# Swapping interface residues in a nanobody against RelE

The target is RelE from Streptococcus, the toxin of a toxin–antitoxin addiction module. Its modelled binding site combines an exposed strand with a neighbouring helical surface, where hydrophobic side chains lie among charged ones. The binder is a nanobody of 124 residues. All structures and binding effects described here are computed, not measured.

Target sequence: MDYKEQDGLKRYRLEISDTVLKKLADIELYIAENYSKISAKNKVTEIFDALSGLEIFPHGGFSIDERFGVRLDDTWETRGVPLKKDYLALYLIDENNSVVVVTDLFSTKSDYIKALKKD

Starting nanobody: DVQLVESGGGLVHPGGSLRLSCAASGRTVRNLVVGWFRQAPGKDREFVAAIRWKGGITYYADSVQGRFTISRDNDKNSVYLQMNSLKPEDTAVYYCAAASDPLSLLRPGEIDYWGRGTQVTVSS

The predicted pose of the binder on its target:
């Protein structure tokens, strides 16, 4: 059996939302001002690298809607993936177009559960 | 040392479509995020869409999400912006732009390379 397409692995295109891009800029600024510019660039690069894993294994995350009893998007189930110990990325999977949209990013040290709930 | 040349601008009716092209040259374009900004008369230049050449990660401004699609062609060293469902508010000069850092999309002063622009007019 000889497959050229990674033995049936589907590859997804990654799309980064405006919200996530802005939050990454905030993270960079915070680390640069409180630690160093080198640490800030390294952290942002680390986050982008971790997100690229969603191009191959987007189903490896967990359901945010199910875990926290919420409904964040009218159409798509919101999924989450931990990025190392520091951040949680939220994303949607559009299977028809083979696109993963990263919709939000939270520090795991923040009260992100409160932010996910409507009240 | 990157050069960017836009084409494909023009006049189109509301609801219509237009495809912009940006031909890139230079040794390091493959290490860059390449995309589009636009500037309407009397307004600041604003981000529209971009694609990171390696990996194909895409970025869209909220105002164009779902209507515009950015893509790249490695053989022609070109980036394309397919603009559908065009509105009068999309009227602007569109500039191809490139930078090494995707966060520069939020900070136009950090953009490394600019094209000369192409006019898009959406009018009845």
């Amino acid at each position: 059996m000889d497959y050229k397409e990674q033995d049936g692995l589907k590859r997804y295109r990654l799309e980064i939302s405006d919200t996530v891009l802005k939050k990454l800029a905030d993270i960079e600024l915070y680390i640069a001002e409180n630690y160093s510019k080198i640490s800030a660039k390294n952290k942002v690069t680390e986050i982008f690298d971790a997100l690229s894993g969603l191009e191959i294994f987007p189903h490896g995350g967990f359901s945010i809607d199910e875990r926290f009893g919420v409904r964040l998007d009218d159409t798509w189930e919101t999924r989450g993936v931990p990025l190392k110990k520091d951040y949680l990325a939220l994303y949607l999977i559009d299977e028809n177009n083979s696109v993963v949209v990263v919709t939000d990013l939270f520090s795991t040290k923040s009260d992100y559960i409160k932010a996910l709930k409507k009240d | 040392d990157v050069q960017l040349v836009e084409s494909g601008g023009g006049l189109v009716h509301p609801g219509g479509s237009l495809r912009l092209s940006c031909a890139a040259s230079g040794r390091t374009v493959r290490n860059l995020v390449v995309g589009w900004f636009r500037q309407a008369p009397g307004k600041d230049r604003e981000f529209v869409a971009a694609i990171r050449w390696k990996g194909g990660i895409t970025y869209y401004a909220d105002s164009v999400q779902g209507r515009f699609t950015i893509s790249r062609d490695n053989d022609k060293n070109s980036v394309y912006l397919q603009m559908n469902s065009l509105k009068p508010e999309d009227t602007a000069v569109y500039y191809c732009a490139a930078a090494s850092d995707p966060l520069s999309l939020l900070r136009p002063g950090e953009i490394d390379y600019w094209g000369r622009g192409t006019q898009v007019t959406v009018s009845s």

Residues are numbered sequentially along each chain, without an antibody scheme. In the starting model, the nanobody's CDR2 runs beside the target strand at Leu14 to Ile16, while CDR3 lies against the helices. Each trial is compared with the parent, the best design so far.

## Trial 1: I57T+L103G

The pair I57T+L103G ranks far worse than the parent. Before the swaps, binder Ile57 in CDR2 rests against target Leu14, and binder Leu103 in CDR3 sits among target Leu21, Leu24, Ala25, Glu28 and Val44. Afterwards, the nanobody cannot be placed reliably. Glycine would leave that helical patch uncovered, but this trial cannot separate the two swaps.

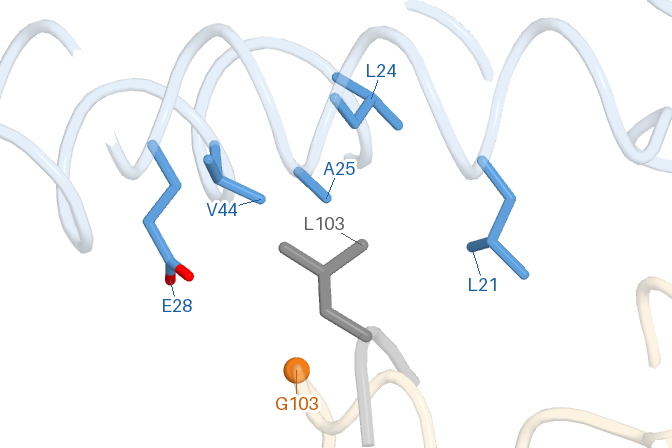
L103G, laid onto the parent's pose, with the old side chain in gray, the new residue in orange and target Leu21, Leu24, Ala25, Glu28 and Val44 in blue. In every panel, a dashed line is a polar contact in that particular model; the text counts only contacts that most of the models share.

## Trial 2: I57S

With I57S, predicted binding is much weaker. The isoleucine that meets target Leu14 becomes a small, unbranched residue, and no dependable complex emerges. Serine may offer too little bulk to support CDR2 against the strand.

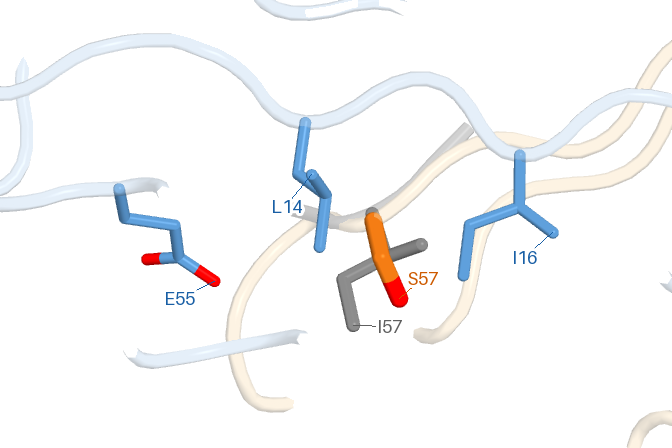
I57S beside target Leu14, Ile16 and Glu55.

## Trial 3: T58Y

The CDR2 swap T58Y underperforms the parent in silico. Tyrosine keeps threonine's backbone hydrogen bonds to target Leu14 and Ile16 and adds packing against Arg13 and Glu15. Binder Tyr59 also reaches target Phe48. These gains do not explain the decline, and the starting design remains the parent.

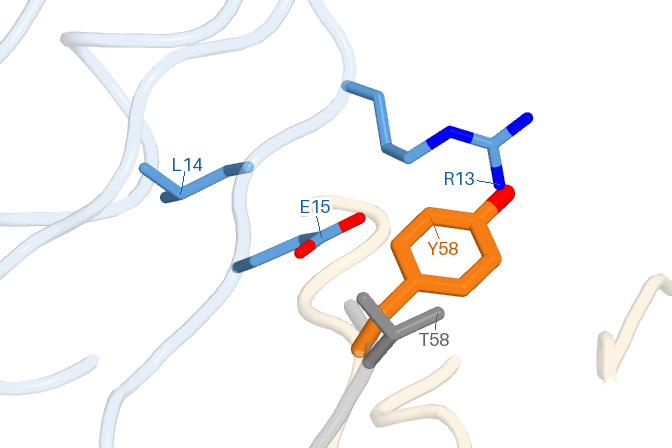
T58Y with target Arg13, Leu14 and Glu15.

## Trial 4: L103R

The L103R variant is expected to be a much weaker binder. Leucine occupies the largely nonpolar patch around target Leu21, Leu24 and Val44, whereas the arginine variant has no well-defined position on RelE. Burying a long, charged side chain here is probably costly, even with target Glu28 nearby.

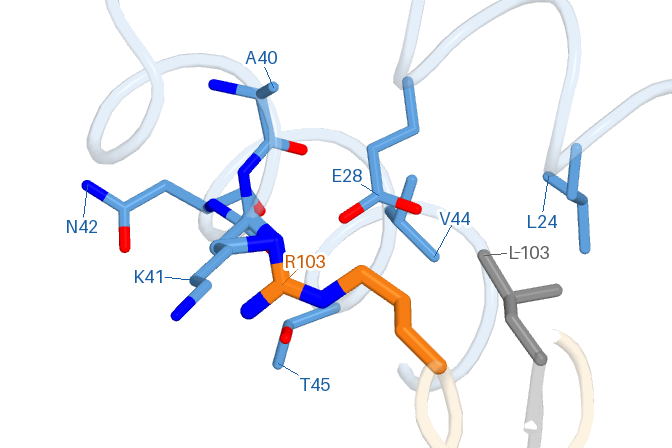
L103R among target residues including Leu24, Glu28, Lys41 and Val44.

## Trial 5: L103W+L106N

Together, L103W+L106N score far below the parent. Both CDR3 leucines originally touch target Leu21, and binder Leu106 also lies against target Lys22. The new contacts are too uncertain to interpret. Tryptophan may be too bulky, asparagine may be too polar, or both may contribute.

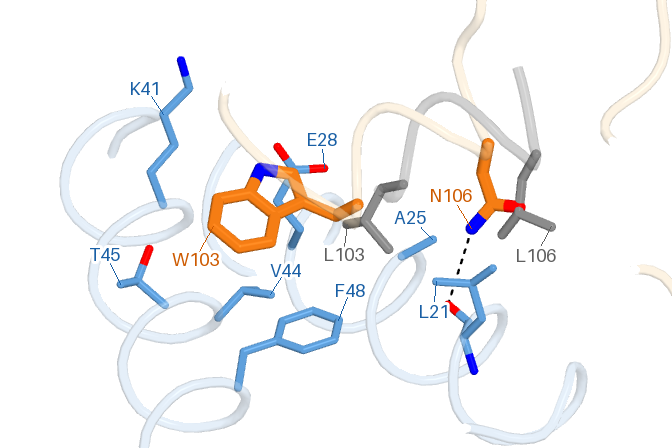
L103W+L106N near target Leu21, Ala25, Glu28, Val44 and Phe48.

## Trial 6: R107V

Predicted binding is far weaker after R107V. Binder Arg107 in CDR3 forms a salt bridge with target Glu28, which valine cannot supply, and the variant's placement is uncertain. Binder Asp101 also lies close to Glu28, so the arginine may both attract the target and offset repulsion between the acids.

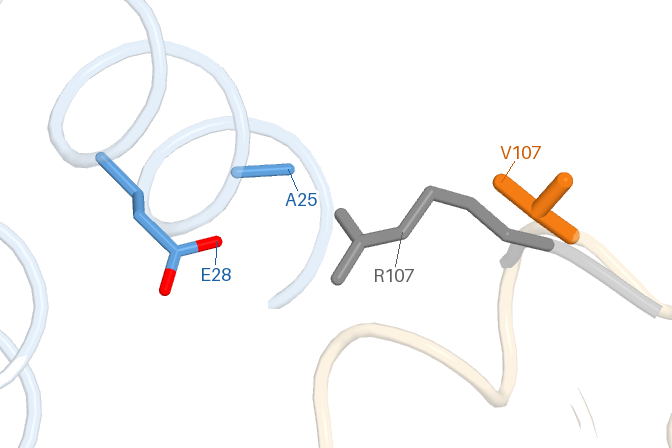
R107V facing target Ala25 and Glu28.

## Trial 7: I57K+L106A

The combination I57K+L106A underperforms by a wide margin in silico. Lysine introduces a flexible, charged chain where isoleucine meets target Leu14, while alanine removes most of the side chain covering target Leu21 and Lys22. Either could be harmful, and there is no trustworthy model of the new interface.

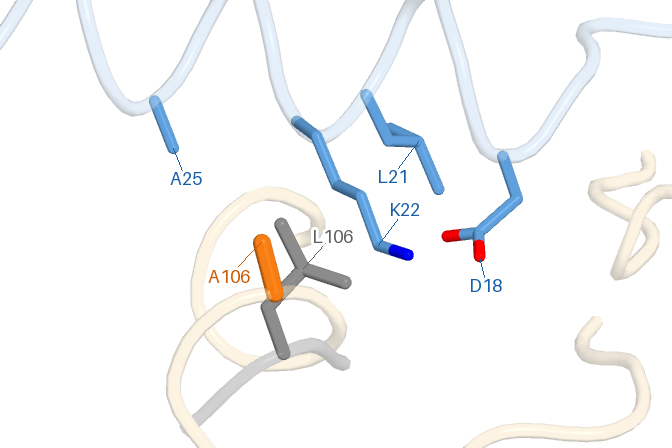
L106A with target Asp18, Leu21, Lys22 and Ala25.

## Trial 8: L103N+L105G

L103N+L105G ranks far worse, leaving the parent unchanged. The original CDR3 leucines converge on target Leu21. Making one polar and removing the other's side chain plausibly dismantles this hydrophobic cluster, although the variant yields no reliable complex and neither swap is tested alone.

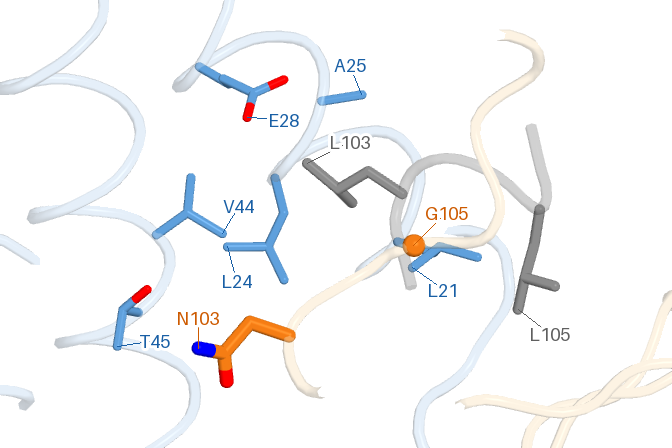
L103N+L105G, laid onto the parent's pose, near target Leu21, Leu24, Glu28 and Val44.

## Trial 9: I57T

On its own, I57T outperforms the parent in silico and is carried forward. Threonine retains isoleucine's contact with target Leu14 and also touches Ile16. Both residues branch at the beta carbon, whereas serine does not, suggesting that a compact, branched shape matters more here than strict hydrophobicity. The result also points to L103G as the likely source of the loss in trial 1.

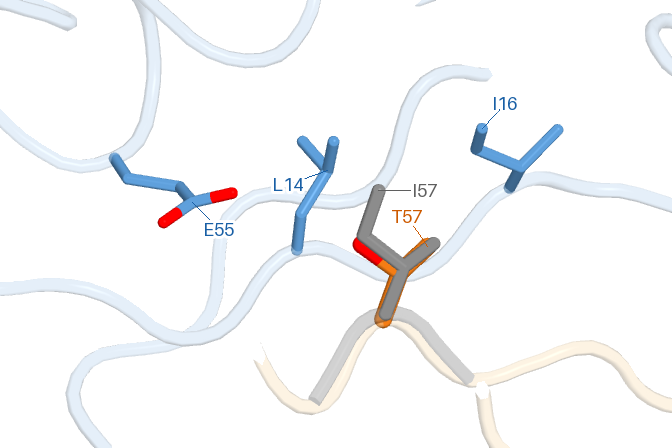
I57T beside target Leu14, Ile16 and Glu55.

## Trial 10: G56L

Adding G56L gives a design that scores below the new parent, so the swap is dropped. Glycine in CDR2 only grazes target Arg13 and Leu14. Leucine reaches target Tyr3, Arg11 and Arg13, and its backbone forms hydrogen bonds with Leu14 and Glu55. Binder Thr57 gains a hydrogen bond to Glu55 too. The added contacts do not account for the result; perhaps the loop benefits from glycine's backbone freedom.

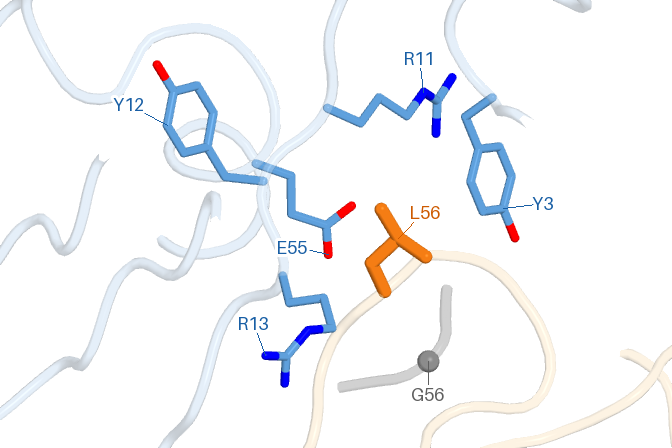
G56L among target Tyr3, Arg11, Tyr12, Arg13 and Glu55.

## Trial 11: L106V

The L106V variant is expected to be a stronger binder and becomes the parent. Valine preserves leucine's contacts with target Leu21 and Lys22, but the interface adjusts elsewhere. In the binder's framework, Phe47 now rests on target Asp18, Tyr60 pairs its backbone with target Ile16, and Asp62 gains a backbone hydrogen bond to Asp18. Binder Leu103 loses contact with target Ala25. A shorter side chain that remains hydrophobic may let the framework settle closer to the strand.

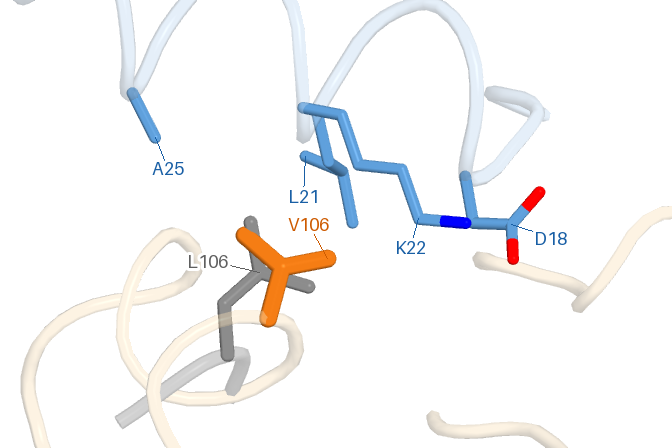
L106V with target Asp18, Leu21, Lys22 and Ala25.

## Trial 12: Y59I+P102M

Predicted binding is weaker with Y59I+P102M, and neither swap is kept. In CDR2, isoleucine retains tyrosine's contacts with target Ile16 and Leu21 and adds Asp18. In CDR3, methionine meets target Phe48 just as proline does. However, binder Tyr60 loses its backbone hydrogen bonds to target Ile16 and Asp18, and binder Asp62 loses its backbone bond to Asp18. This looser pairing may explain the decline, though it cannot be assigned to either swap.

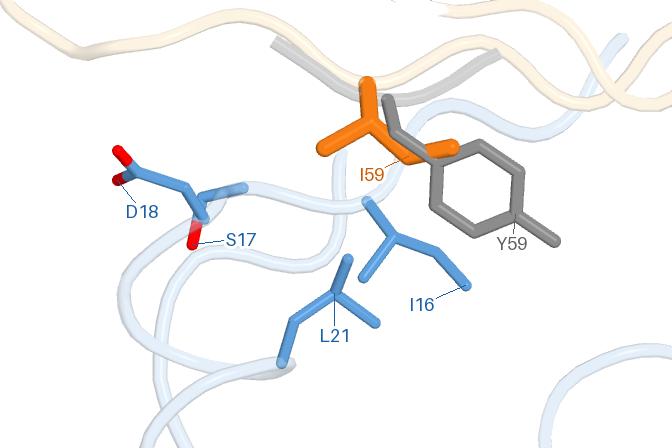
Y59I against target Ile16, Ser17, Asp18 and Leu21.

## Trial 13: T58N

T58N ranks about level with the parent and is not adopted. In this parent, binder Thr58 makes a hydrogen bond to target Arg13. Asparagine gives that up while preserving the backbone pairing with target Leu14 and Ile16, which suggests that the Arg13 bond contributes little.

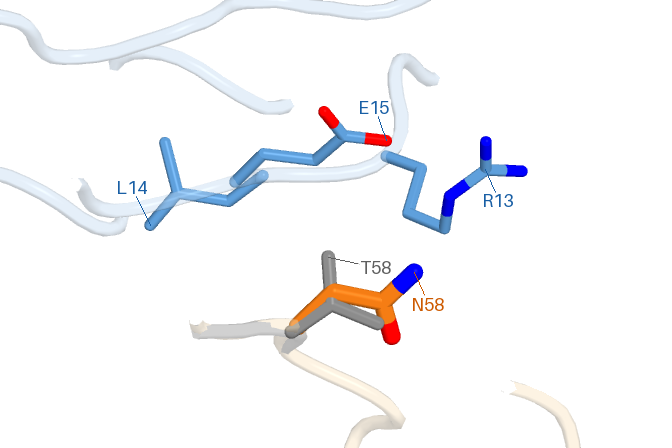
T58N with target Arg13, Leu14 and Glu15.

## Trial 14: T58Y+P102T

The pair T58Y+P102T scores above the parent, and both swaps are carried forward. Binder Tyr58 trades the hydrogen bond to target Arg13 for packing against Arg13 and Glu15, whose side chains offer nonpolar stems to an aromatic ring. The backbone pairing survives, and binder Thr102 keeps proline's contact with target Phe48.

Tyrosine makes the same contacts in trial 3, where it ranks worse. The difference could come from P102T, from the intervening I57T and L106V, or from their combination, so neither new swap earns the credit alone.

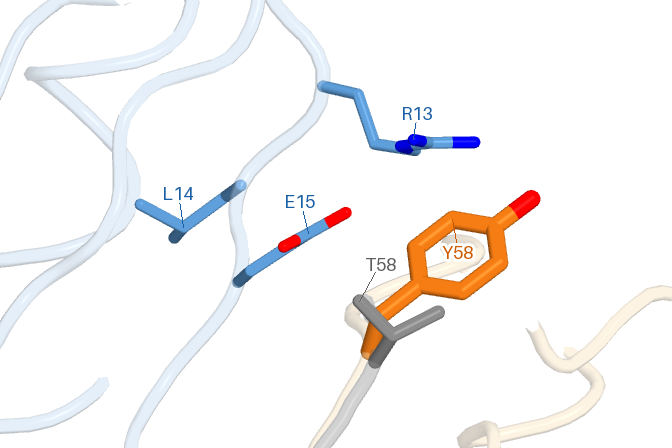
T58Y alongside target Arg13, Leu14 and Glu15.

## Trial 15: Y58L+Y59V

Y58L+Y59V greatly underperforms the parent in silico. Binder Leu58 keeps the backbone pairing but no longer covers target Arg13 and Glu15, while binder Val59 holds target Leu21 and loses Ile16. The backbone hydrogen bonds from binder Tyr60 and Asp62 also disappear. Trial 12 shows the same loss and likewise replaces Tyr59, hinting that this ring helps align the adjoining framework.

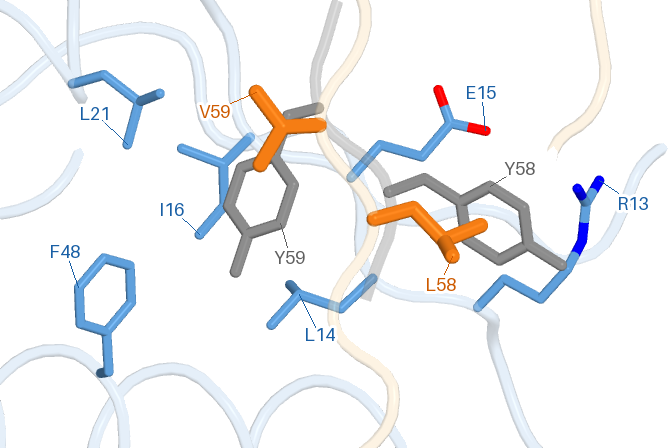
Y58L+Y59V near target Arg13, Glu15, Ile16 and Leu21.

## Trial 16: T57Y+Y58F

With T57Y+Y58F, the nanobody is expected to be a far weaker binder, and the parent stands. Binder Tyr57 keeps threonine's contacts with target Leu14 and Ile16, extends to Phe48 and Ser52, and forms a hydrogen bond to the Phe48 backbone. Binder Phe58 reproduces tyrosine's contacts. Meanwhile, binder Leu103 loses target Phe48 and regains Ala25. The large ring at position 57 may disturb CDR3 packing, but a cost from removing the hydroxyl at 58 cannot be excluded.

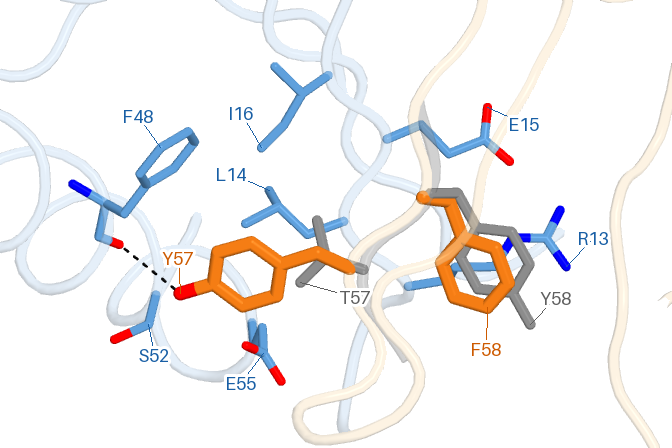
T57Y+Y58F among target Arg13, Leu14, Glu15, Ile16, Phe48 and Ser52.

## The resulting design: I57T+T58Y+P102T+L106V

The best design overall comes from trial 14. It ranks far better than the starting nanobody, and its interface is modelled with confidence.

Final nanobody: DVQLVESGGGLVHPGGSLRLSCAASGRTVRNLVVGWFRQAPGKDREFVAAIRWKGGTYYYADSVQGRFTISRDNDKNSVYLQMNSLKPEDTAVYYCAAASDTLSLVRPGEIDYWGRGTQVTVSS

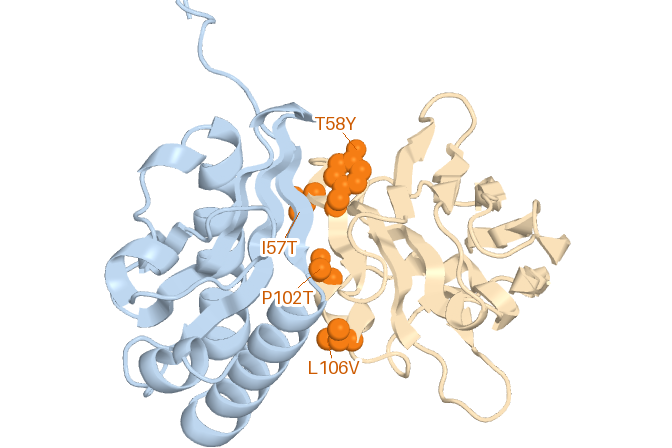
The whole final complex, with RelE in pale blue, the nanobody in pale orange and the side chains of I57T+T58Y+P102T+L106V as orange spheres.

## What RelE wants from a binder

Along the strand, the predictions favor backbone pairing from binder positions 58 and 60 to target Leu14, Ile16 and Asp18. The preferred residues around it are glycine at 56, a compact, branched threonine at 57 and, on less direct evidence, tyrosine at 59. Position 58 accepts threonine or asparagine, while the value of tyrosine depends on the rest of the design.

On the helices, the predictions favor aliphatic side chains gathered around target Leu21: leucine at binder position 103, the retained leucine at 105 and the shorter valine at 106. Proline or threonine at 102 meets target Phe48. Charge pairs border this patch, with binder Arg107 facing target Glu28 and binder Asp101, which is never varied, facing target Lys41.

The changes to avoid are serine at 57, leucine at 56, arginine at 103 and loss of the salt bridge at 107. Paired swaps also caution against tiny, polar or very bulky residues at 103 and large ones at 57. Extra contacts alone are a poor guide, since several variants touch more of RelE yet are predicted to bind more weakly.